# Reading a minibinder's interface with an SgcJ/EcaC family oxidoreductase

The target is a bacterial SgcJ/EcaC family oxidoreductase.

Target sequence: MRHTDRIATGILASLLFIPGAVSGQAGMYGKEKDKLSRQAQMYEIAVRQGVNATLTEWREAWERDDAEALSRLYLEDATLYTETATIQGRDAIAEYFRRVLPLRSGRRSLPVSFDASGVLAFQVEETTVEFAEGEGRPRIRTQRELLVLRQQWDERWLIQSQHTTGIEDEAAR

Starting binder: MTLEEFIREVRSILRSPRGTPERASDVVDVYLRAKREGALDDPEVRAIVFLVVIEAFKRLGEEAARR

A model of the two together, with the target as the first chain:
């Protein structure tokens, strides 16, 4: 019981999800199971379509050097966590992109993982970005990014946070 | 991987003496491992994993901002 306090908010939800819900699912008729499966498939398709639309807009804005358009794909209170800074809010994110876009010369992203739960979606990508750093040849940085997107009341998906994690070995082979 | 093990690993990562970028990468690694091991197949576990990861990154960002 001593864990019914602060930790309980998250853990209480876990403790309240009794295996009986899973057992109830196992006791369902095939008709109900088939309906739930179809609903889950429709949800998955809709979420993927909505997230992909946002990421497509993101890539297009990036390619045309449009920091303002990029920033509008983020929630007003979104956070961008870079390797060196935490950038809080849409306005600060726009300023960050105004500084970064002139310095980059290329970007490639490969999807690694996608998951959704309710109005949240996690997209993990491996991203390679080229920058004109250090005078002369561009520097290449490979990184993993986690994008947390949140569905809005109008069903659009906007970026709630973006986390640049880990720097892949830049050592050439 | 169980939800309890996932939370324990994230907590351990946040307490480690490594730098913020390394700890953030470790959190993503644990999330990806939980997914590979099927923990995210349970939608209730998935929802909590999402919240834990979001909270972990919030805490890491707050630490960086205090510098």

All structures and changes in binding described here come from computation, not measurement.

## Helix 2 and its neighbors

Binder L32, in helix 2, rests against target V124 and R144, while A47, in helix 3, grazes target S117. How do the replacements L32E and A47K alter the way the binder is predicted to recognize the target?

Recognition improves, and this variant becomes the reference, the design that later variants build on and are compared with. The binder repositions, with E32 hydrogen-bonding to target S113 and the backbone of binder S25 to target R144, although binder K35 loses its salt bridge to target D115. K47 still only grazes S117, so a polar partner for S113 is the likelier benefit.

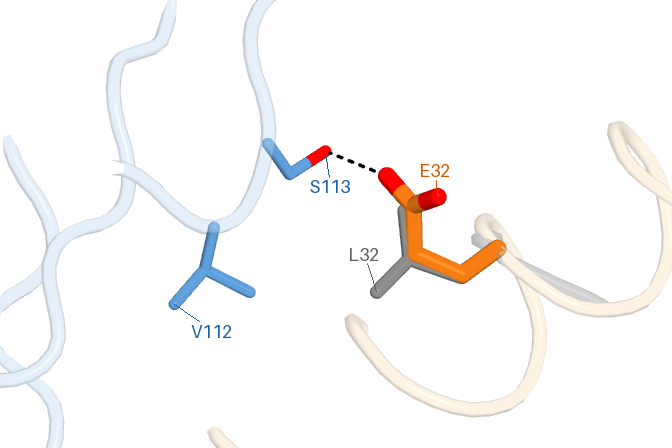
L32E is shown beside target V112 and S113, with the old side chain gray, the new one orange and target residues blue. Only one of the repeated predictions is pictured each time, with dashes for its possible hydrogen bonds; the discussion ignores those that don't recur across predictions.

Binder T20 brushes target H163, S25 hydrogen-bonds to target R144, and A65 lies against target T86. Do T20V, S25N and A65R push the predicted affinity up or down?

Down, by a wide margin. V20 has no lasting contact, R65 stays against T86, and N25 touches R144 without hydrogen-bonding to it. The loss of serine's bonds is a plausible cause, though the replacements come together.

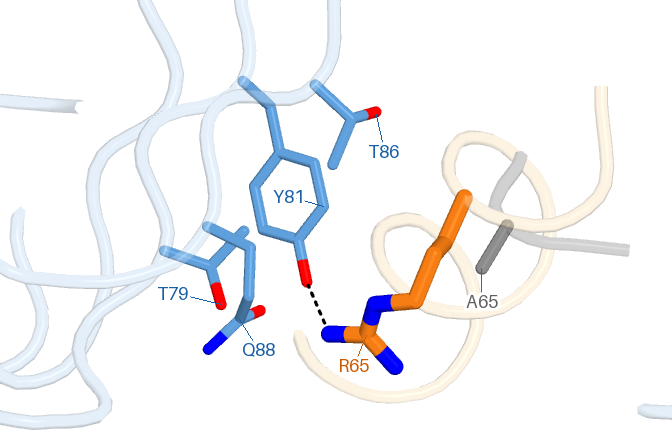
A65R is shown with target T79, Y81, T86 and Q88.

Binder P21 touches target E83, R46 forms salt bridges with target E44 and D115, and L60 skims target H163. How is a variant with P21F, R46F and L60F expected to fare against the reference?

It fares worse. F21 spreads over target T82, E83, Q143, H163 and T164, while F60 still only skims H163. F46 lies against target D115 and S117 but cannot pair with an acid, and binder V28 leaves target L146. These losses may outweigh the added surface.

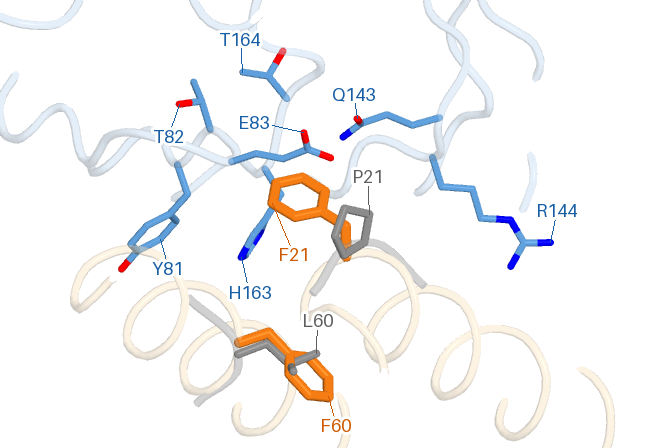
P21F and L60F are shown with target residues including T82, E83, H163 and T164.

## The surfaces around F122 and R144

Binder D29 forms a salt bridge with target R144, and Y31 hydrogen-bonds to target D115. Binder F50 nestles among target D115, A116, S117, L120, A121 and F122. What do D29E, Y31F and F50T do to predicted recognition?

Recognition worsens sharply. E29 keeps the charge but loses the salt bridge, F31 lacks the hydroxyl that bonded to D115, and T50 reaches only F122. Threonine is probably too small for the space phenylalanine fills, but any of these losses could matter.

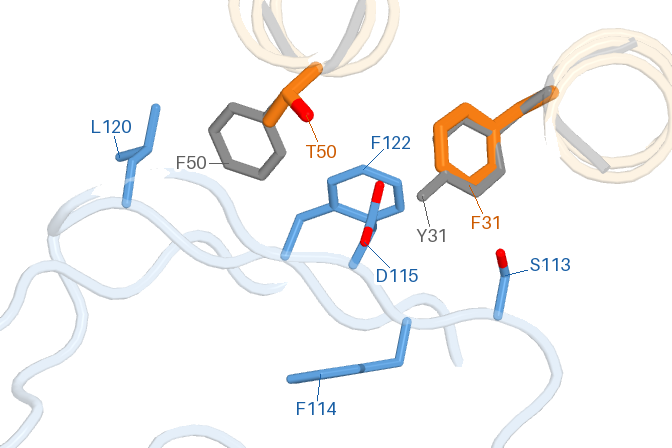
F50T and Y31F are shown with target S113, F114, D115, L120 and F122.

In the reference, binder S25 bonds to target R144 and A65 touches target T86. Which way does the computed affinity move with S25N and A65R, this time leaving T20 alone?

Steeply down. In a shifted arrangement, R65 gains hydrogen bonds to target T79 and Y81, while N25 leans on target R144 and T165 without serine's bonds. T20V is therefore not needed for the drop, and the bonds lost at position 25 remain the likely explanation.

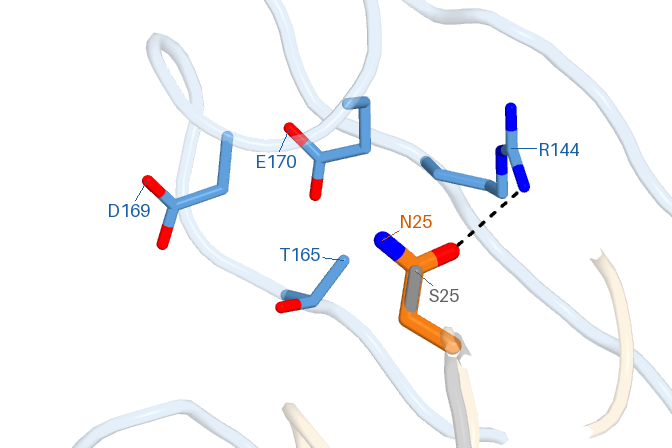
S25N is shown with target R144, T165, D169 and E170.

Binder S25 hydrogen-bonds to target R144, as binder E32 does to target S113. How does the S25D and E32N variant fare in the predictions?

Far worse than the reference. D25 makes a salt bridge with R144, and N32 keeps a bond to S113. However, the binder moves, pulling its A24 and V28 off target L146 and its I54 off target F122. The new charge pair seems a poor trade for that nonpolar contact.

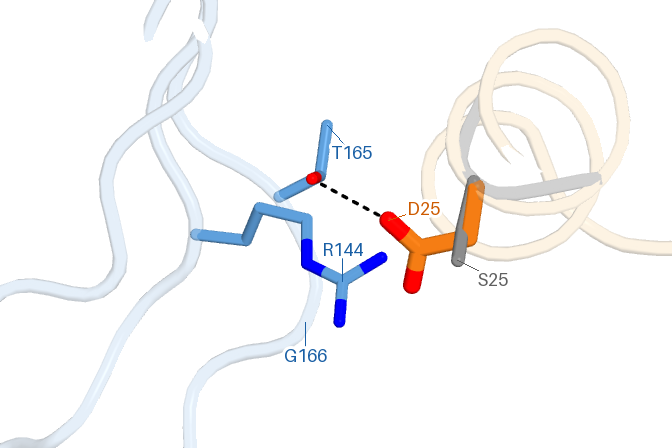
S25D is shown with target R144, T165 and G166.

Binder D29 pairs with target R144, R46 pairs with target E44 and D115, and F50 covers the patch around target F122. How do D29Q, R46H and F50N change the modelled recognition?

It becomes much poorer. Q29 loses touch with the target, H46 exchanges the salt bridges for a hydrogen bond to D115, and N50 reaches only D115 and F122. Charge pairing and aromatic burial are lost together, so their shares cannot be separated.

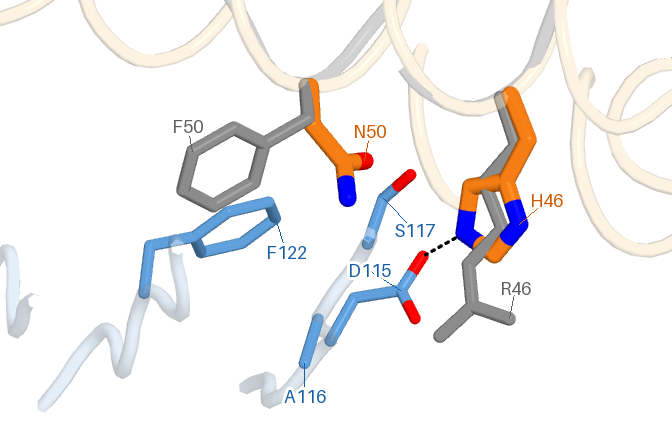
F50N and R46H are shown with target D115, A116, S117 and F122.

## L146 and the binder's periphery

Binder T20 lightly touches target H163, and A65 meets target T86. Binder F57 lies against target F122 and L146, with its backbone bonded to H163. Do T20V, F57V and A65R raise or lower the expected affinity?

They raise it, and all are carried into the new reference. V20 remains marginal, V57 keeps only L146, and R65 rests on target Y81 and hydrogen-bonds to it. Binder P21 now reaches target T165, and A24 moves from L146 to H163. The smaller residue at 57 may let the helices settle differently. Since T20V and A65R are tolerated here, S25N looks the more likely culprit in the earlier drops.

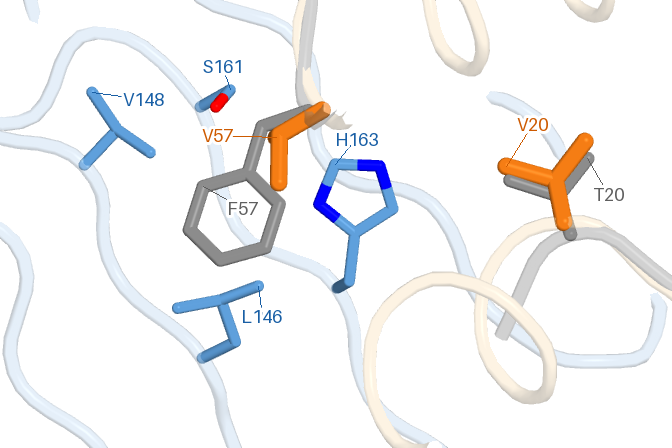
F57V and T20V are shown with target L146, V148, S161 and H163.

Binder V28 sits against target V124 and L146, whereas the binder's own E44 has no lasting target contact. What happens to predicted recognition with V28A and E44D?

Recognition worsens. A28 keeps V124 but no longer reaches L146, and D44 stays clear of the target. Trimming valine's methyl groups probably leaves a gap in a nonpolar contact.

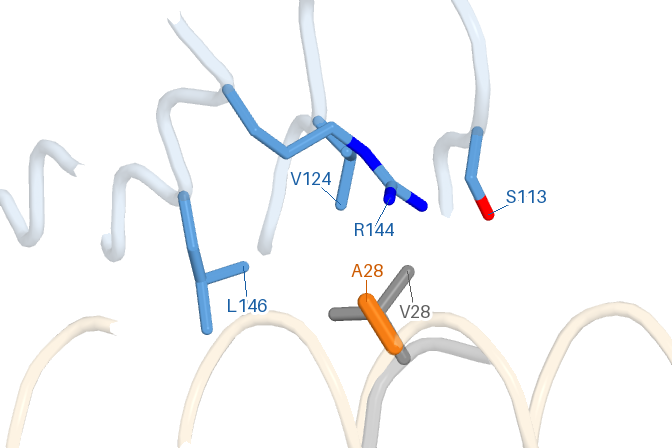
V28A is shown with target S113, V124, R144 and L146.

Binder L51, R59 and R66, all in helix 3, make no persistent contact with the target. Would you expect L51E, R59L and R66Y to move the computed affinity up or down?

Down. None of the new side chains engages the target either, so the contacts do not explain the result. Together the replacements make the binder more negative, which could play a part, as could an effect on its fold.

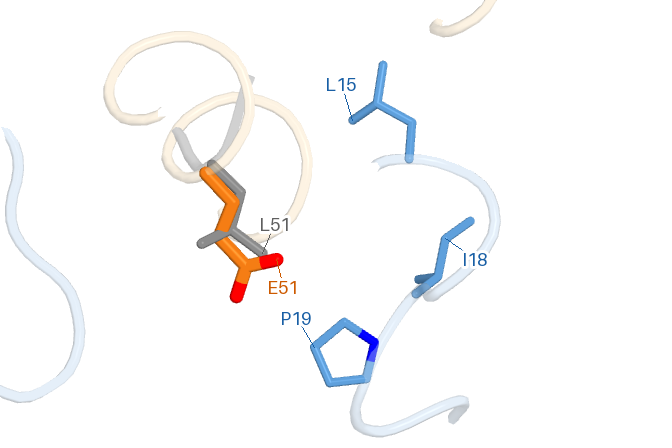
L51E is shown with target L15, I18 and P19.

Binder L14, in helix 1, is away from the interface, while F50 fits among target D115 to S117 and L120 to F122. How does the L14F and F50Y variant compare with the reference in predicted binding?

It fares far worse, and no reliable bound arrangement emerges. Tyrosine's extra hydroxyl may not fit the snug site at position 50, or the larger residue at 14 may disturb the binder's fold. Neither idea can be checked against contacts.

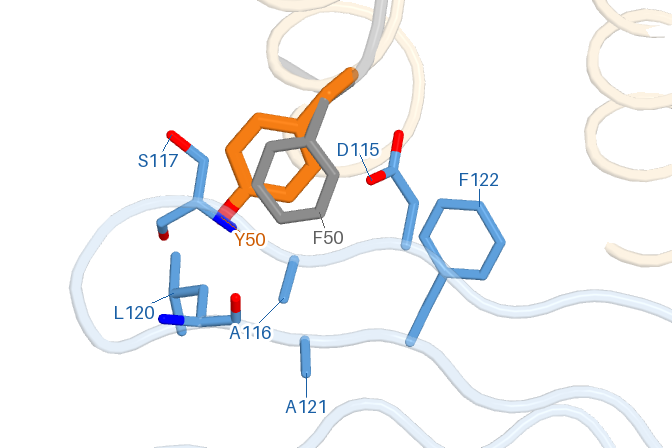
F50Y is shown with target D115, A116, S117, L120, A121 and F122.

## The T82 loop, T165 and the wider interface

Binder R11 has no steady partner, P21 touches target T82 and T165, and V28 touches target V124 and L146. How do R11E, P21V and V28A affect recognition in the model?

It declines. E11 meets target I7, A8 and I11, and V21 extends its reach to target Y81, H163 and T164. Yet A28 again falls short of L146. That loss is common to both V28A variants and may outweigh the new contacts.

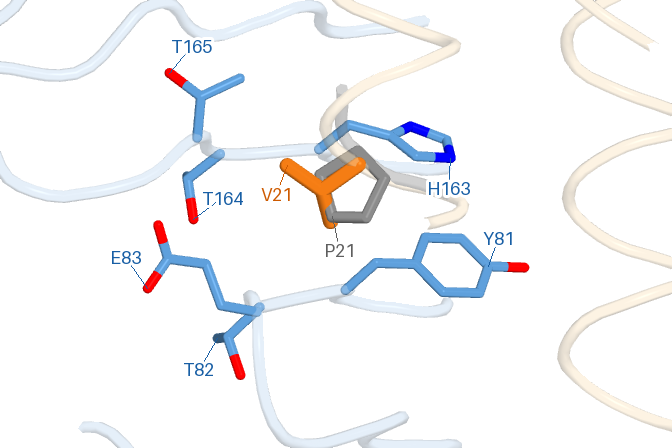
P21V is shown with target Y81, T82, E83, H163, T164 and T165.

Binder P21 lies against target T82 and T165. Binder E22 also touches T165, close to the like charge of target E83, and V30 has no stable contact. Is the predicted affinity higher or lower with P21V, E22Q and V30A?

Higher, so this variant becomes the reference. V21 fits between target Y81 to E83 and H163 to T165, Q22 hydrogen-bonds to T165, and A30 stays off the interface. Broader contact and relief of repulsion are both plausible contributors. V28 is intact here, which may explain why P21V does better in this company.

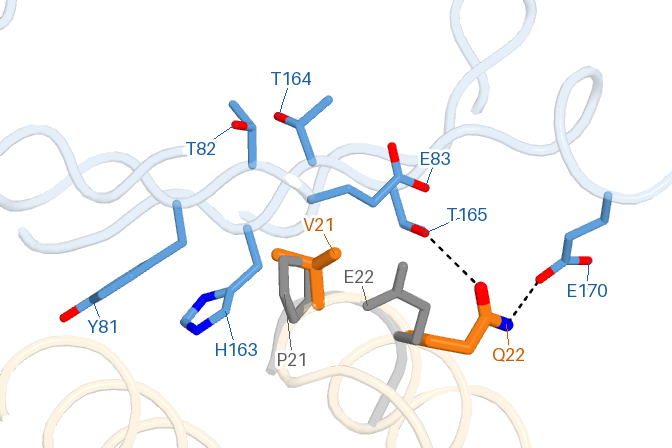
P21V and E22Q are shown with target residues including Y81, T82, E83 and T165.

Binder Y31 hydrogen-bonds to target D115, E32 hydrogen-bonds to target S113, and R46 forms salt bridges with target E44 and D115. How is the Y31F, E32K and R46W variant predicted to fare?

Much worse than the reference, with no trustworthy placement on the target. The replacements remove a hydroxyl and a positive charge that both served D115, and reverse the charge beside S113. Dismantling this polar network is a likely cause.

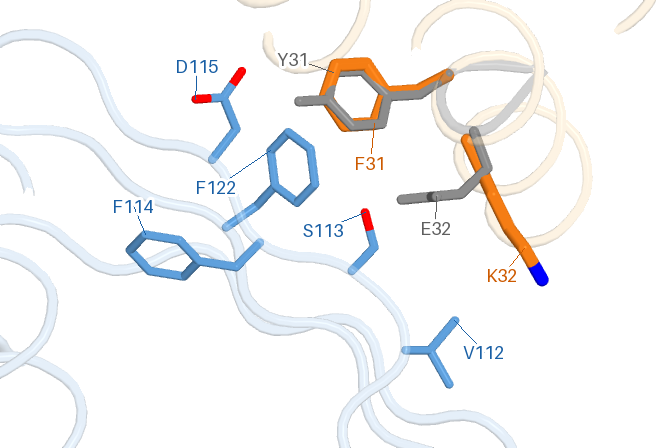
Y31F and E32K are shown with target V112, S113, F114, D115 and F122.

Binder Q22 hydrogen-bonds to target T165, and A64 sits against target Y81. How do Q22V and A64V alter the expected recognition?

Recognition falls off badly. V22 cannot make the side-chain bond, and V64 only brushes target Y81 and T86. The binder shifts, gaining contact with target F122 but losing the bonds from its S25 to target R144 and its E32 to target S113. A branched residue at 64 may nudge it out of place, though Q22V could equally be responsible.

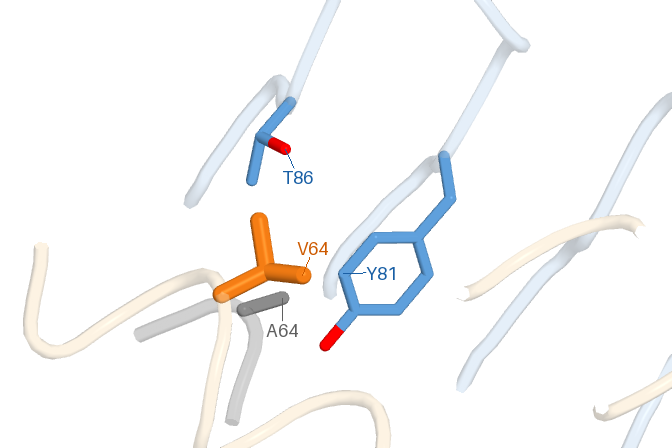
A64V is shown with target Y81 and T86.

Binder V21 is tucked between target Y81 to E83 and H163 to T165, and D29 pairs with target R144. Do V21D and D29E send the modelled affinity up or down?

Far down, and the complex cannot be modelled with confidence. Aspartate at 21 would put a negative charge in a close-fitting site beside E83. Glutamate at 29 failed to pair with R144 in an earlier variant, so both replacements may do harm.

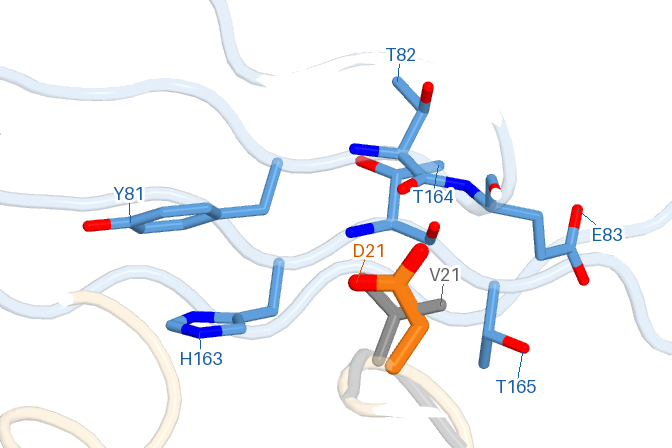
V21D is shown with target Y81, T82, E83, H163, T164 and T165.

## What this target wants from a binder

The best design overall carries T20V, P21V, E22Q, V30A, L32E, A47K, F57V and A65R. It is predicted to bind far better than the starting binder, with a confidently modelled interface.

Final binder: MTLEEFIREVRSILRSPRGVVQRASDVVDAYERAKREGALDDPEVRKIVFLVVIEAVKRLGEEARRR

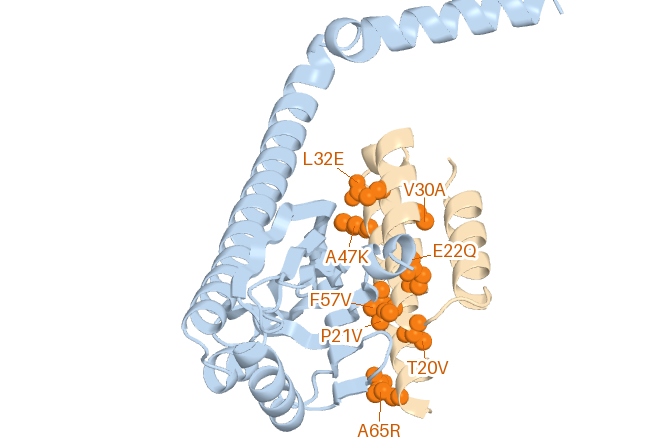
The whole final complex is shown with the target pale blue, the binder pale orange and the side chains that differ from the start as orange spheres.

The predictions favor closely fitted nonpolar side chains on binder helices 2 and 3: phenylalanine at 50 against target L120 to F122, valines at 28 and 57 against target L146, and valine at 21 between target T82 and T165. Binder V53 and I54 extend this surface to target F122 and V148.

Around it, they favor specific polar pairs. These are binder S25 and D29 with target R144, Y31 and R46 with target D115, E32 with target S113, Q22 with target T165, and R65 with target Y81, beside a small A64.

They disfavor shrinking V28, replacing S25, D29 or F50 even with similar residues, removing the charge at 46 or the hydroxyl at 31, and placing acids near target E83. Because every variant combines replacements, these preferences are inferences, firmest where several variants agree.